Q: The target is a ribonuclease HI family protein from Spirochaetota: MYVDGASKGNPGPAGIGIVIYDGDDRLVGKVSAYIGKKTNNQAEYSALLRAIQLALYFKTKTLKIRSDSELVVRQLTGEYQVSNANIKKLYERVMELKKQIPNVKIEHVMRNFNEKADFLAKKAADKKDKIR

The starting nanobody, numbered sequentially, is: QVQLQESGGGSVQAGGSLRLSCVASGSTSLIIATDWYRQAPGKQRELVAGIDEGGRITYGDFVKGRFTISRDNAKNTVYLQMDSLKPEDTAVYYCAATARLTPDETMQYWGHGTQVTVSS

The two are predicted to dock like this:
């Protein structure tokens, strides 16, 4: 899964985008959701949380999540500590649900490799029905 | 959940016609738009045609009146009639359906694709 969060302001109107591939790298789904007024980091974590929720719903055994947020990826791999109270709550929920999936890998990708997820997140933050 | 099944692909001579079908099953009442995309080897996936729940239709620039999208709501089926086919229309054709899960969230589902081959 490729995930991105975007906000129009920090905080501001925010959205998430998710692009879903199966084990044969076939595109099987895309998600776009408005999440209210959030900071950019809250939006990034919310996208990741939603991706894990979808993986649990589909009973996924092996999940790979790619994010262009180096901060979020390093916090979830244990390389960085989480001190912000609002982010820590999201972090703890992600970690709790992550344990319910046998194999989870969360990795960083450069922004130009995450353009589809970024587009979905930005469209959702605009509160316009242009998602196709 | 929504499942999509494409059919109607195959091999045809240039100038010929094919009709693709996309049958949706599952939570089909949530679908607000259905689109056809195509992807040739080594190329990016591109929009061919789309139809929304209000009947608004969009075509890709390359279509130029050669293809027609239509919908049969009773059968949960969206059709793509392809006429005057050219070798450059050779691609895998995908059906994608967008569902509105909540006022704030959409999910787009993708079919497996059907091969269209146009020989000169």
């Amino acid at each position: 899964m490729y995930v991105d969060g975007a906000s129009k302001g920090n905080p501001g109107p925010a959205g998430i985008g998710i692009v879903i591939y199966d084990g044969d790298d076939r595109l099987v789904g895309k998600v776009s959701a408005y999440i209210g007024k959030k900071t950019n980091n809250q939006a990034e974590y919310s996208a990741l949380l939603r991706a894990i929720q979808l993986a649990l719903y589909f009973k996924t055994k092996t999940l790979k999540i790619r994010s262009d947020s180096e901060l979020v990826v390093r916090q979830l791999t244990g390389e960085y500590q989480v001190s912000n109270a609002n982010i820590k709550k999201l972090y703890e929920r992600v970690m709790e649900l992550k344990k319910q999936i046998p194999n989870v890998k969360i990795e960083h990708v450069m922004r130009n490799f995450n353009e589809k997820a970024d587009f979905l997140a930005k469209k959702a933050a605009d509160k316009k029905d242009k998602i196709r | 959940q929504v499942q999509l099944q494409e059919s109607g692909g195959g091999s045809v001579q240039a100038g010929g016609s094919l009709r693709l079908s996309c049958v949706a099953s599952g939570s089909t009442s949530l679908i607000i738009a259905t689109d056809w995309y195509r992807q040739a080897p080594g190329k990016q996936r591109e929009l061919v045609a789309g139809i929304d729940e209000g009947g608004r239709i969009t075509y890709g620039d390359f279509v130029k009146g050669r293809f027609t999208i239509s919908r049969d709501n009773a059968k949960n089926t969206v059709y793509l009639q392809m006429d005057s086919l050219k070798p450059e229309d050779t691609a895998v054709y995908y059906c994608a359906a967008t569902a509105r899960l909540t006022p704030d969230e959409t999910m787009q589902y993708w079919g497996h694709g059907t091969q269209v081959t146009v020989s000169s």

A: None of these binders has been made or tested, so all structures and binding effects are predictions.

Q: The first step is M107→I, in the binder's CDR3. What happens?

A: It is predicted to bind more weakly. M107 rests against V31 and F58 of the target, while the isoleucine variant has no reliable placement. Both side chains are hydrophobic, so methionine's reach and flexibility may suit this spot better than a short, branched shape. The starting design remains the reference.

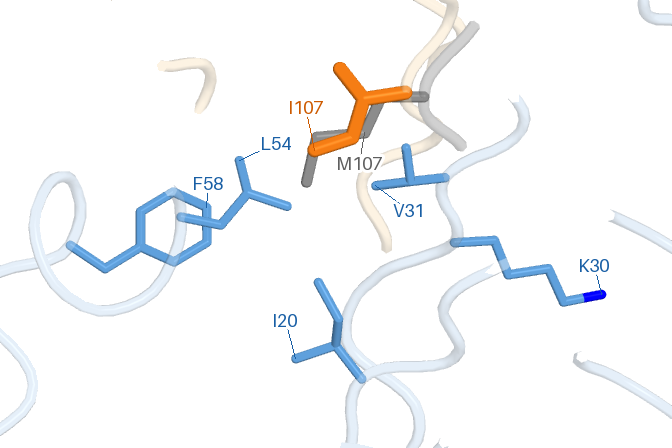
M107→I near target V31 and F58, with the old side chain gray, the new one orange and target residues blue. Only one of the repeated predictions is pictured each time, with dashes for its possible hydrogen bonds; the discussion ignores those that don't recur across predictions.

Q: What about L101→Y/D104→W/E105→R?

A: A large predicted loss, and the complex becomes uncertain. In the reference, L101 grazes target R50, D104 lies against target Y34 with a hydrogen bond between their backbones, and E105 forms a salt bridge with R50. Arginine at 105 would turn that attraction into repulsion, a plausible cause, though the two new rings could also contribute.

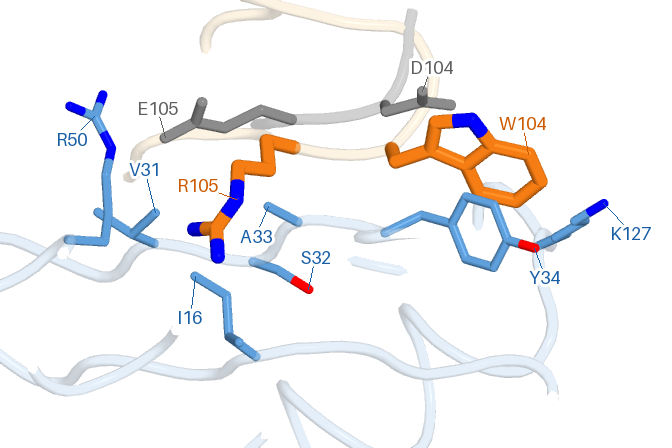
D104→W and E105→R, overlaid on the reference pose, near target Y34 and R50.

Q: And M107→Q/Q108→E/Y109→V?

A: This variant is predicted to bind much more weakly. Glutamine puts a polar amide where M107 meets the target's hydrophobic V31 and F58. Q108 shares a backbone hydrogen bond with target K30, and Y109 only brushes target V28. The new arrangement is unresolved, so the lost hydrophobic contact is just one possible explanation.

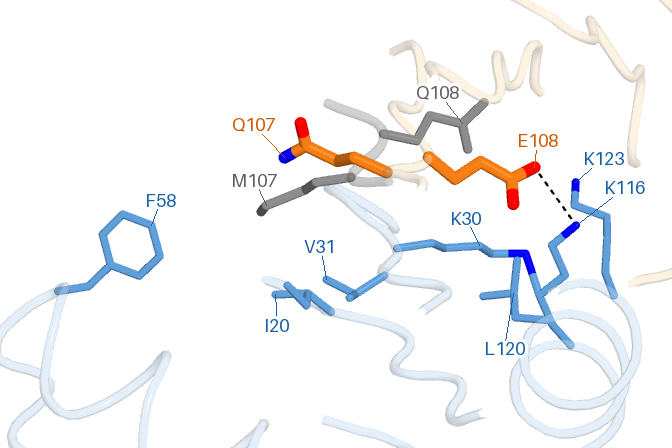
M107→Q and Q108→E near target K30, V31 and F58.

Q: How does R100→K/E105→L/Y109→F fare?

A: The prediction is a loss, without a dependable structure. The mutations at 100 and 109 are conservative and affect marginal contacts with target D129 and V28. Leucine at 105 might still lie against target V31 and A33, as glutamate does, but cannot pair with R50. That missing charge is the likeliest suspect.

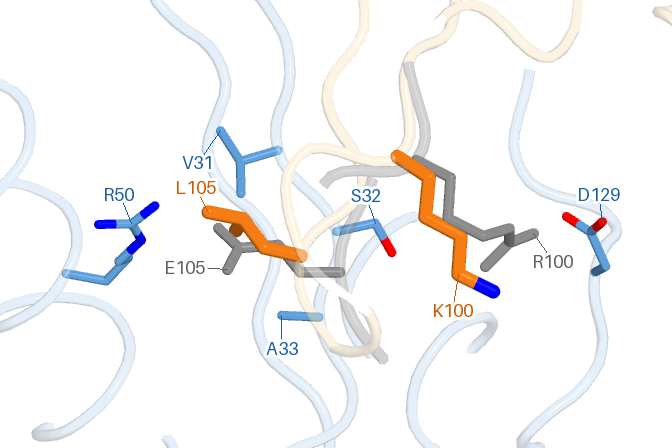
R100→K and E105→L, overlaid on the reference pose, near target R50 and D129.

Q: Next is T98→E/R100→G/T106→E.

A: Predicted binding is far weaker, and the binder's position is unclear. T98 and R100 sit at the fringe of target I131 and D129, while T106 hydrogen-bonds to target S32, backbone to backbone. Glycine could loosen the loop, and the added negative charge might be unwelcome near D129, but these effects cannot be separated.

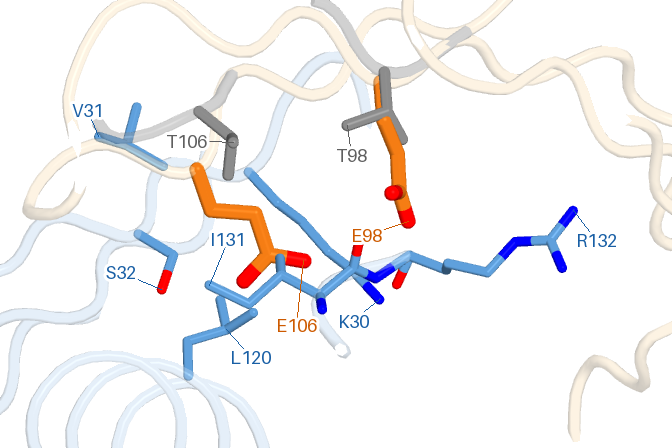
T98→E and T106→E, overlaid on the reference pose, near target S32 and I131.

Q: What comes of P103→R/D104→Y/T106→K?

A: It is predicted to bind more tightly and becomes the reference. Position 103 has no lasting target contact before or after. Y104 keeps the backbone bond and packing with target Y34, and K106 keeps the backbone bond with target S32. The contacts therefore leave the gain unexplained, though they show that this backbone pairing can survive quite different side chains.

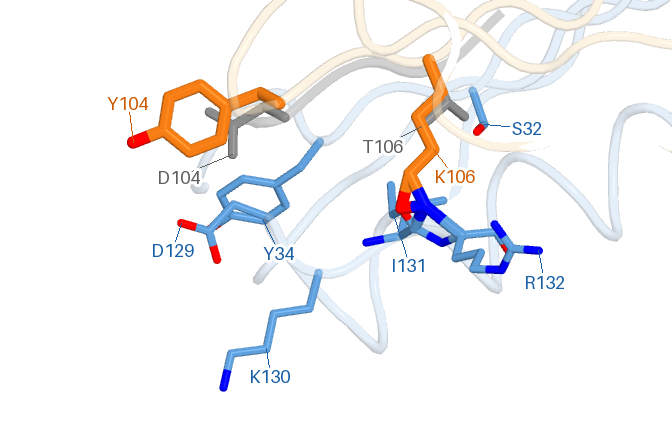
D104→Y and T106→K near target S32, Y34 and D129.

Q: From there, what does I32→E/R103→T/M107→E do?

A: It brings a large predicted loss, with no trustworthy placement. Neither I32, in the binder's CDR1, nor R103 touches the target consistently in the reference. M107 does, and pressing a carboxylate against the target's V31 and F58 would probably be costly, since it would shed water without gaining a charged partner.

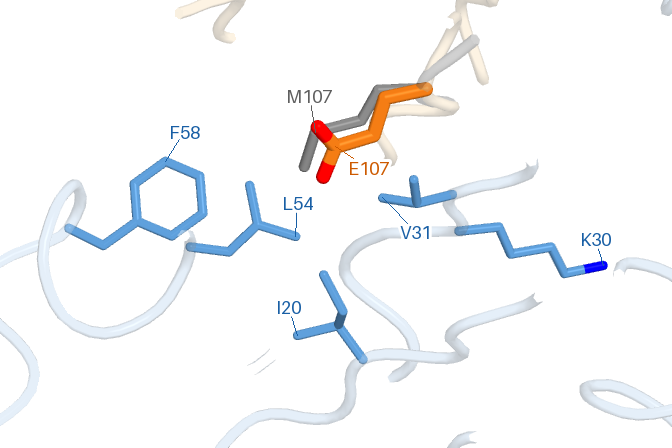
M107→E, overlaid on the reference pose, near target V31 and F58.

Q: And K106→Y alone?

A: Tyrosine is predicted to bind more weakly than lysine here. K106 bonds to target S32 through its backbone, which tyrosine could do in principle, yet the variant finds no clear binding position. A rigid ring may fit less easily than lysine or threonine, or the positive charge may be missed.

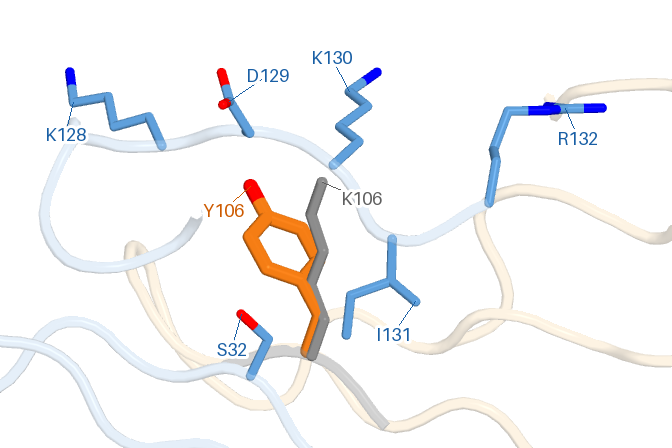
K106→Y near target S32, D129 and I131.

Q: What about L101→A/Y104→F/Y109→N?

A: A large loss is predicted. Phenylalanine keeps the ring that lies against target Y34, dropping only the hydroxyl. The other mutations shrink side chains that scarcely reach target R50 and V28. Those residues might help shape CDR3, but the variant's structure is too uncertain to tell.

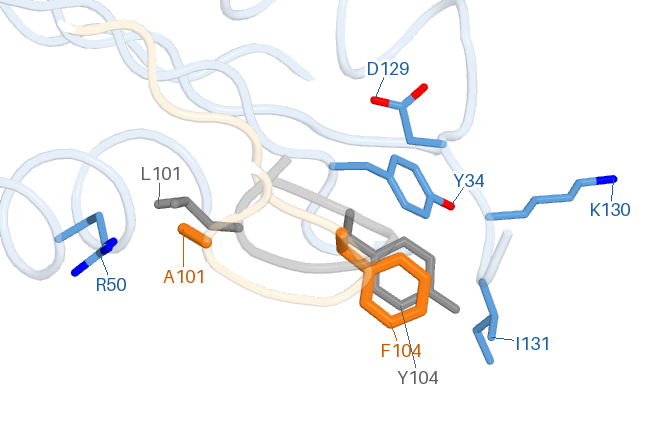
L101→A and Y104→F near target Y34 and R50.

Q: How about R100→L/L101→F/Y104→L?

A: This one is predicted to bind much more weakly, with its placement in doubt. R100 and L101 have only glancing contacts with target I131 and R50, while Y104 sits against target Y34. The mutations strip a charge and a hydroxyl from the loop and rearrange its bulk. Extra hydrophobicity does not pay here, though no single cause stands out.

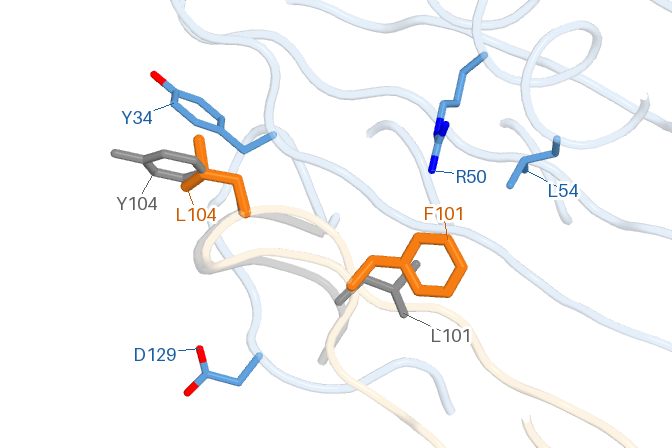
L101→F and Y104→L near target Y34 and R50.

Q: What is the result of A99→V/L101→I/Q108→E?

A: A predicted gain, making this the reference. V99, like alanine, makes no steady target contact, and I101 still just grazes target R50. E108 keeps the backbone bond to target K30 and now also rests against that lysine, while M107 loses contact with target F58. A negative charge beside K30 may help, although no salt bridge appears and the credit is shared. Q108→E was also in the third step, which suggests that the loss there came from its companions.

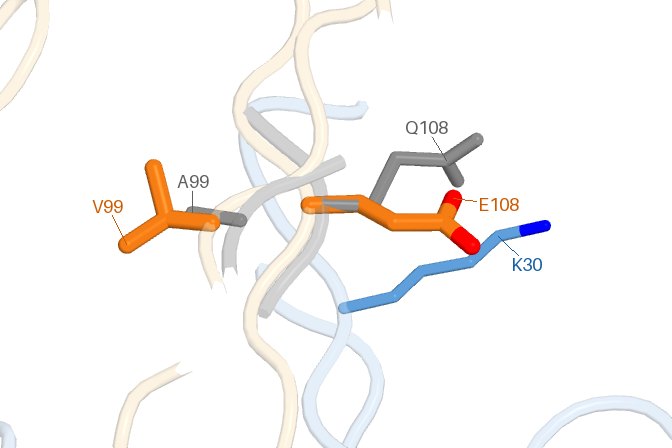
A99→V and Q108→E, with target K30.

Q: Next comes R103→Q/K106→V/Y109→L.

A: The predicted loss is large, and the complex is poorly defined. In the current reference, R103 touches target K130 and shares a backbone bond with I131. K106 leans on I131 too, and Y109 skims target V28 and F58. Shortening both long, positive side chains may weaken the hold on the target's C-terminal tail, though the lost ring could matter as well.

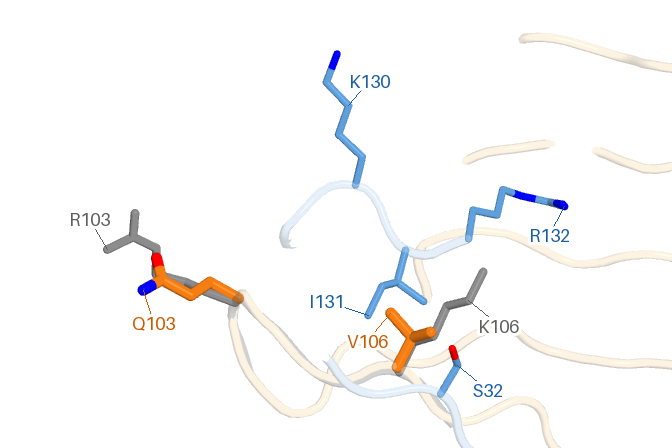
R103→Q and K106→V near target S32, K130 and I131.

Q: And R100→V/E105→I/M107→F?

A: Much weaker binding is predicted, with no settled arrangement. Valine cannot make R100's hydrogen bond to the backbone of target R132, and isoleucine cannot make E105's salt bridge with target R50. Phenylalanine also puts a stiff ring where M107 meets target V31. Any of the three could be responsible.

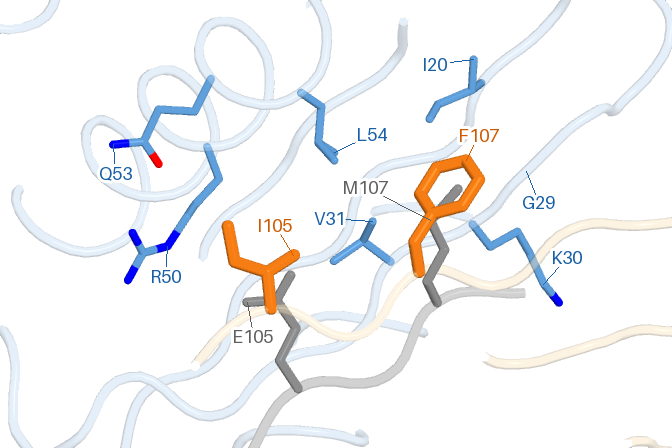
E105→I and M107→F near target V31 and R50.

Q: What does the single reversion Y104→D do?

A: Predicted binding is essentially unchanged, and the reference keeps Y104. Aspartate retains the backbone bond and packing with target Y34. The tyrosine's contacts with target D129 and K130 disappear, as does K106's contact with I131, so these seem to add little. In this background, the backbone pairing probably matters more than the ring.

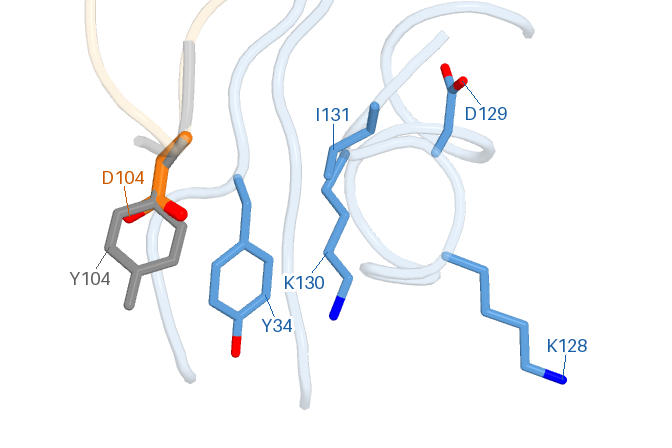
Y104→D near target Y34, D129 and K130.

Q: What about L30→G/K106→T/E108→Q?

A: The variant is predicted to bind more weakly. Binder position 30, in CDR1, has no regular target contact either way. T106 preserves lysine's contacts with target S32 and I131. Q108 holds the backbone bond to target K30 but loses the packing against it. This fits a benefit from glutamate at 108, although the lost lysine charge or a floppier CDR1 could also count.

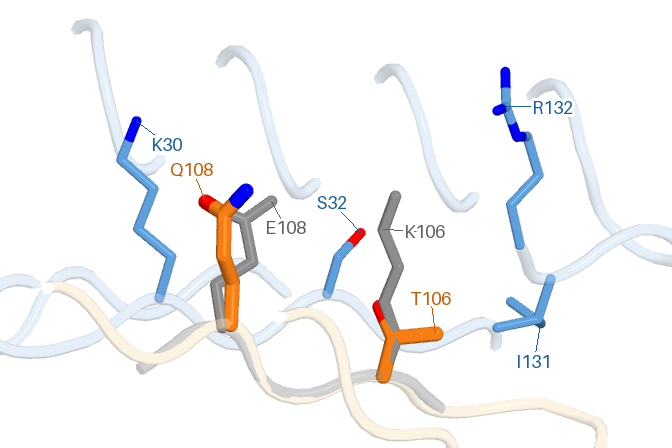
K106→T and E108→Q near target K30, S32 and I131.

Q: What happens with A33→I in the binder's CDR1?

A: It is predicted to bind far more tightly and becomes the reference. Alanine makes no steady contact, whereas isoleucine reaches target I131 and R132. The binder's I32 now meets I131 too, and salt bridges form from binder D35 to target R132 and from binder R103 to target D129. Meanwhile, K106 stops leaning on I131, and binder Q1 loses a hydrogen bond to the backbone of target Y57. The larger hydrophobic side chain seems to give the target's tail a surface to settle on, lining up the charged pairs around it.

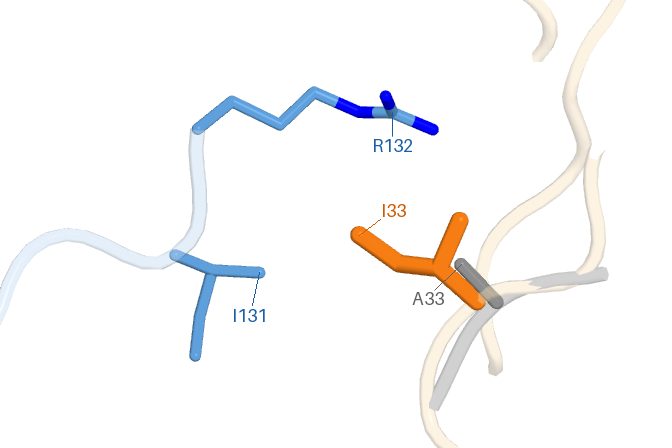
Binder A33→I beside target I131 and R132.

Q: And R103→D/K106→R/Y109→K?

A: That gives a large predicted loss and an unreliable placement. Aspartate at 103 would face target D129 with a like charge, in place of a salt bridge. K106 bonds to the backbones of target S32 and I131 but sits near the positive K123, where a bulkier arginine may fit poorly. Lysine at 109 brings a charge near the target's hydrophobic V28 and F58. The reversal at 103 is a natural suspect, but it is not isolated.

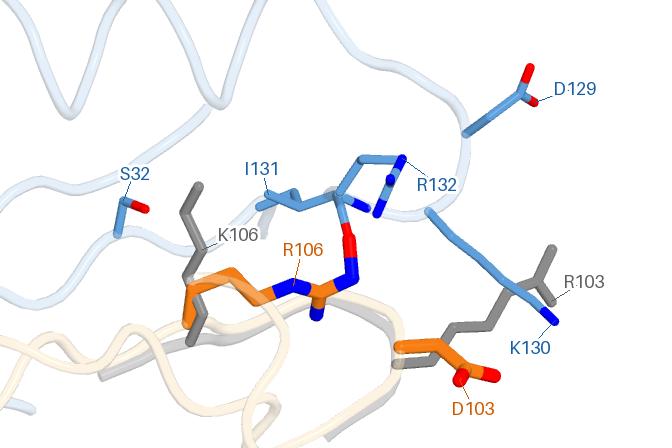
R103→D and K106→R near target S32, D129 and I131.

Q: Which design is best overall?

A: The one carrying A33→I/A99→V/L101→I/P103→R/D104→Y/T106→K/Q108→E. It is predicted to bind far more tightly than the start, with a confidently modelled interface.

Its sequence is: QVQLQESGGGSVQAGGSLRLSCVASGSTSLIIITDWYRQAPGKQRELVAGIDEGGRITYGDFVKGRFTISRDNAKNTVYLQMDSLKPEDTAVYYCAATVRITRYEKMEYWGHGTQVTVSS

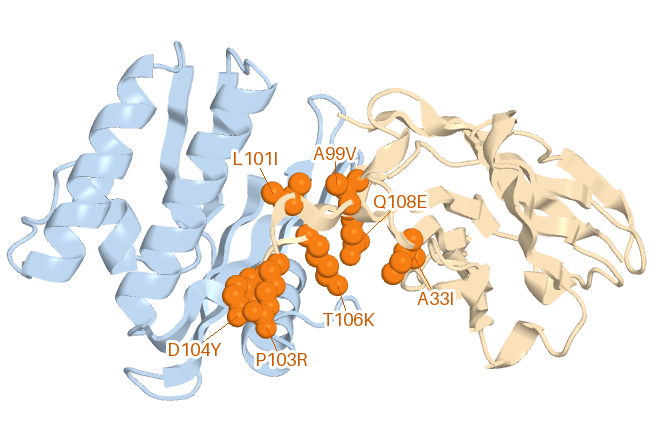
The final complex, with the target pale blue, the binder pale orange and side chains that differ from the start as orange spheres.

Q: What does this target want from a binder?

A: The predictions favor an extended segment paired along the target's strand, with backbone bonds from binder 104, 106, 108 and 110 to target Y34, S32, K30 and V28. Tyrosine or aspartate serves at 104, and lysine at 106 and glutamate at 108 belong to the best combination. Between them, the predictions favor glutamate at 105 for target R50 and flexible, hydrophobic methionine at 107 for target V31. Framework W110 and R45 cover target L27, and Q1 meets target Y57 and F58.

The clearest single predicted gain comes from isoleucine at binder 33, against the tail's I131 and R132, flanked by salt bridges from binder D35 and R103.

The predictions disfavor isoleucine at 107 and tyrosine at 106. With less certainty, because the mutations come in groups, they also argue against removing the charge at 105, placing a polar residue at 107, putting an acid at 103, or replacing R100 or Y109.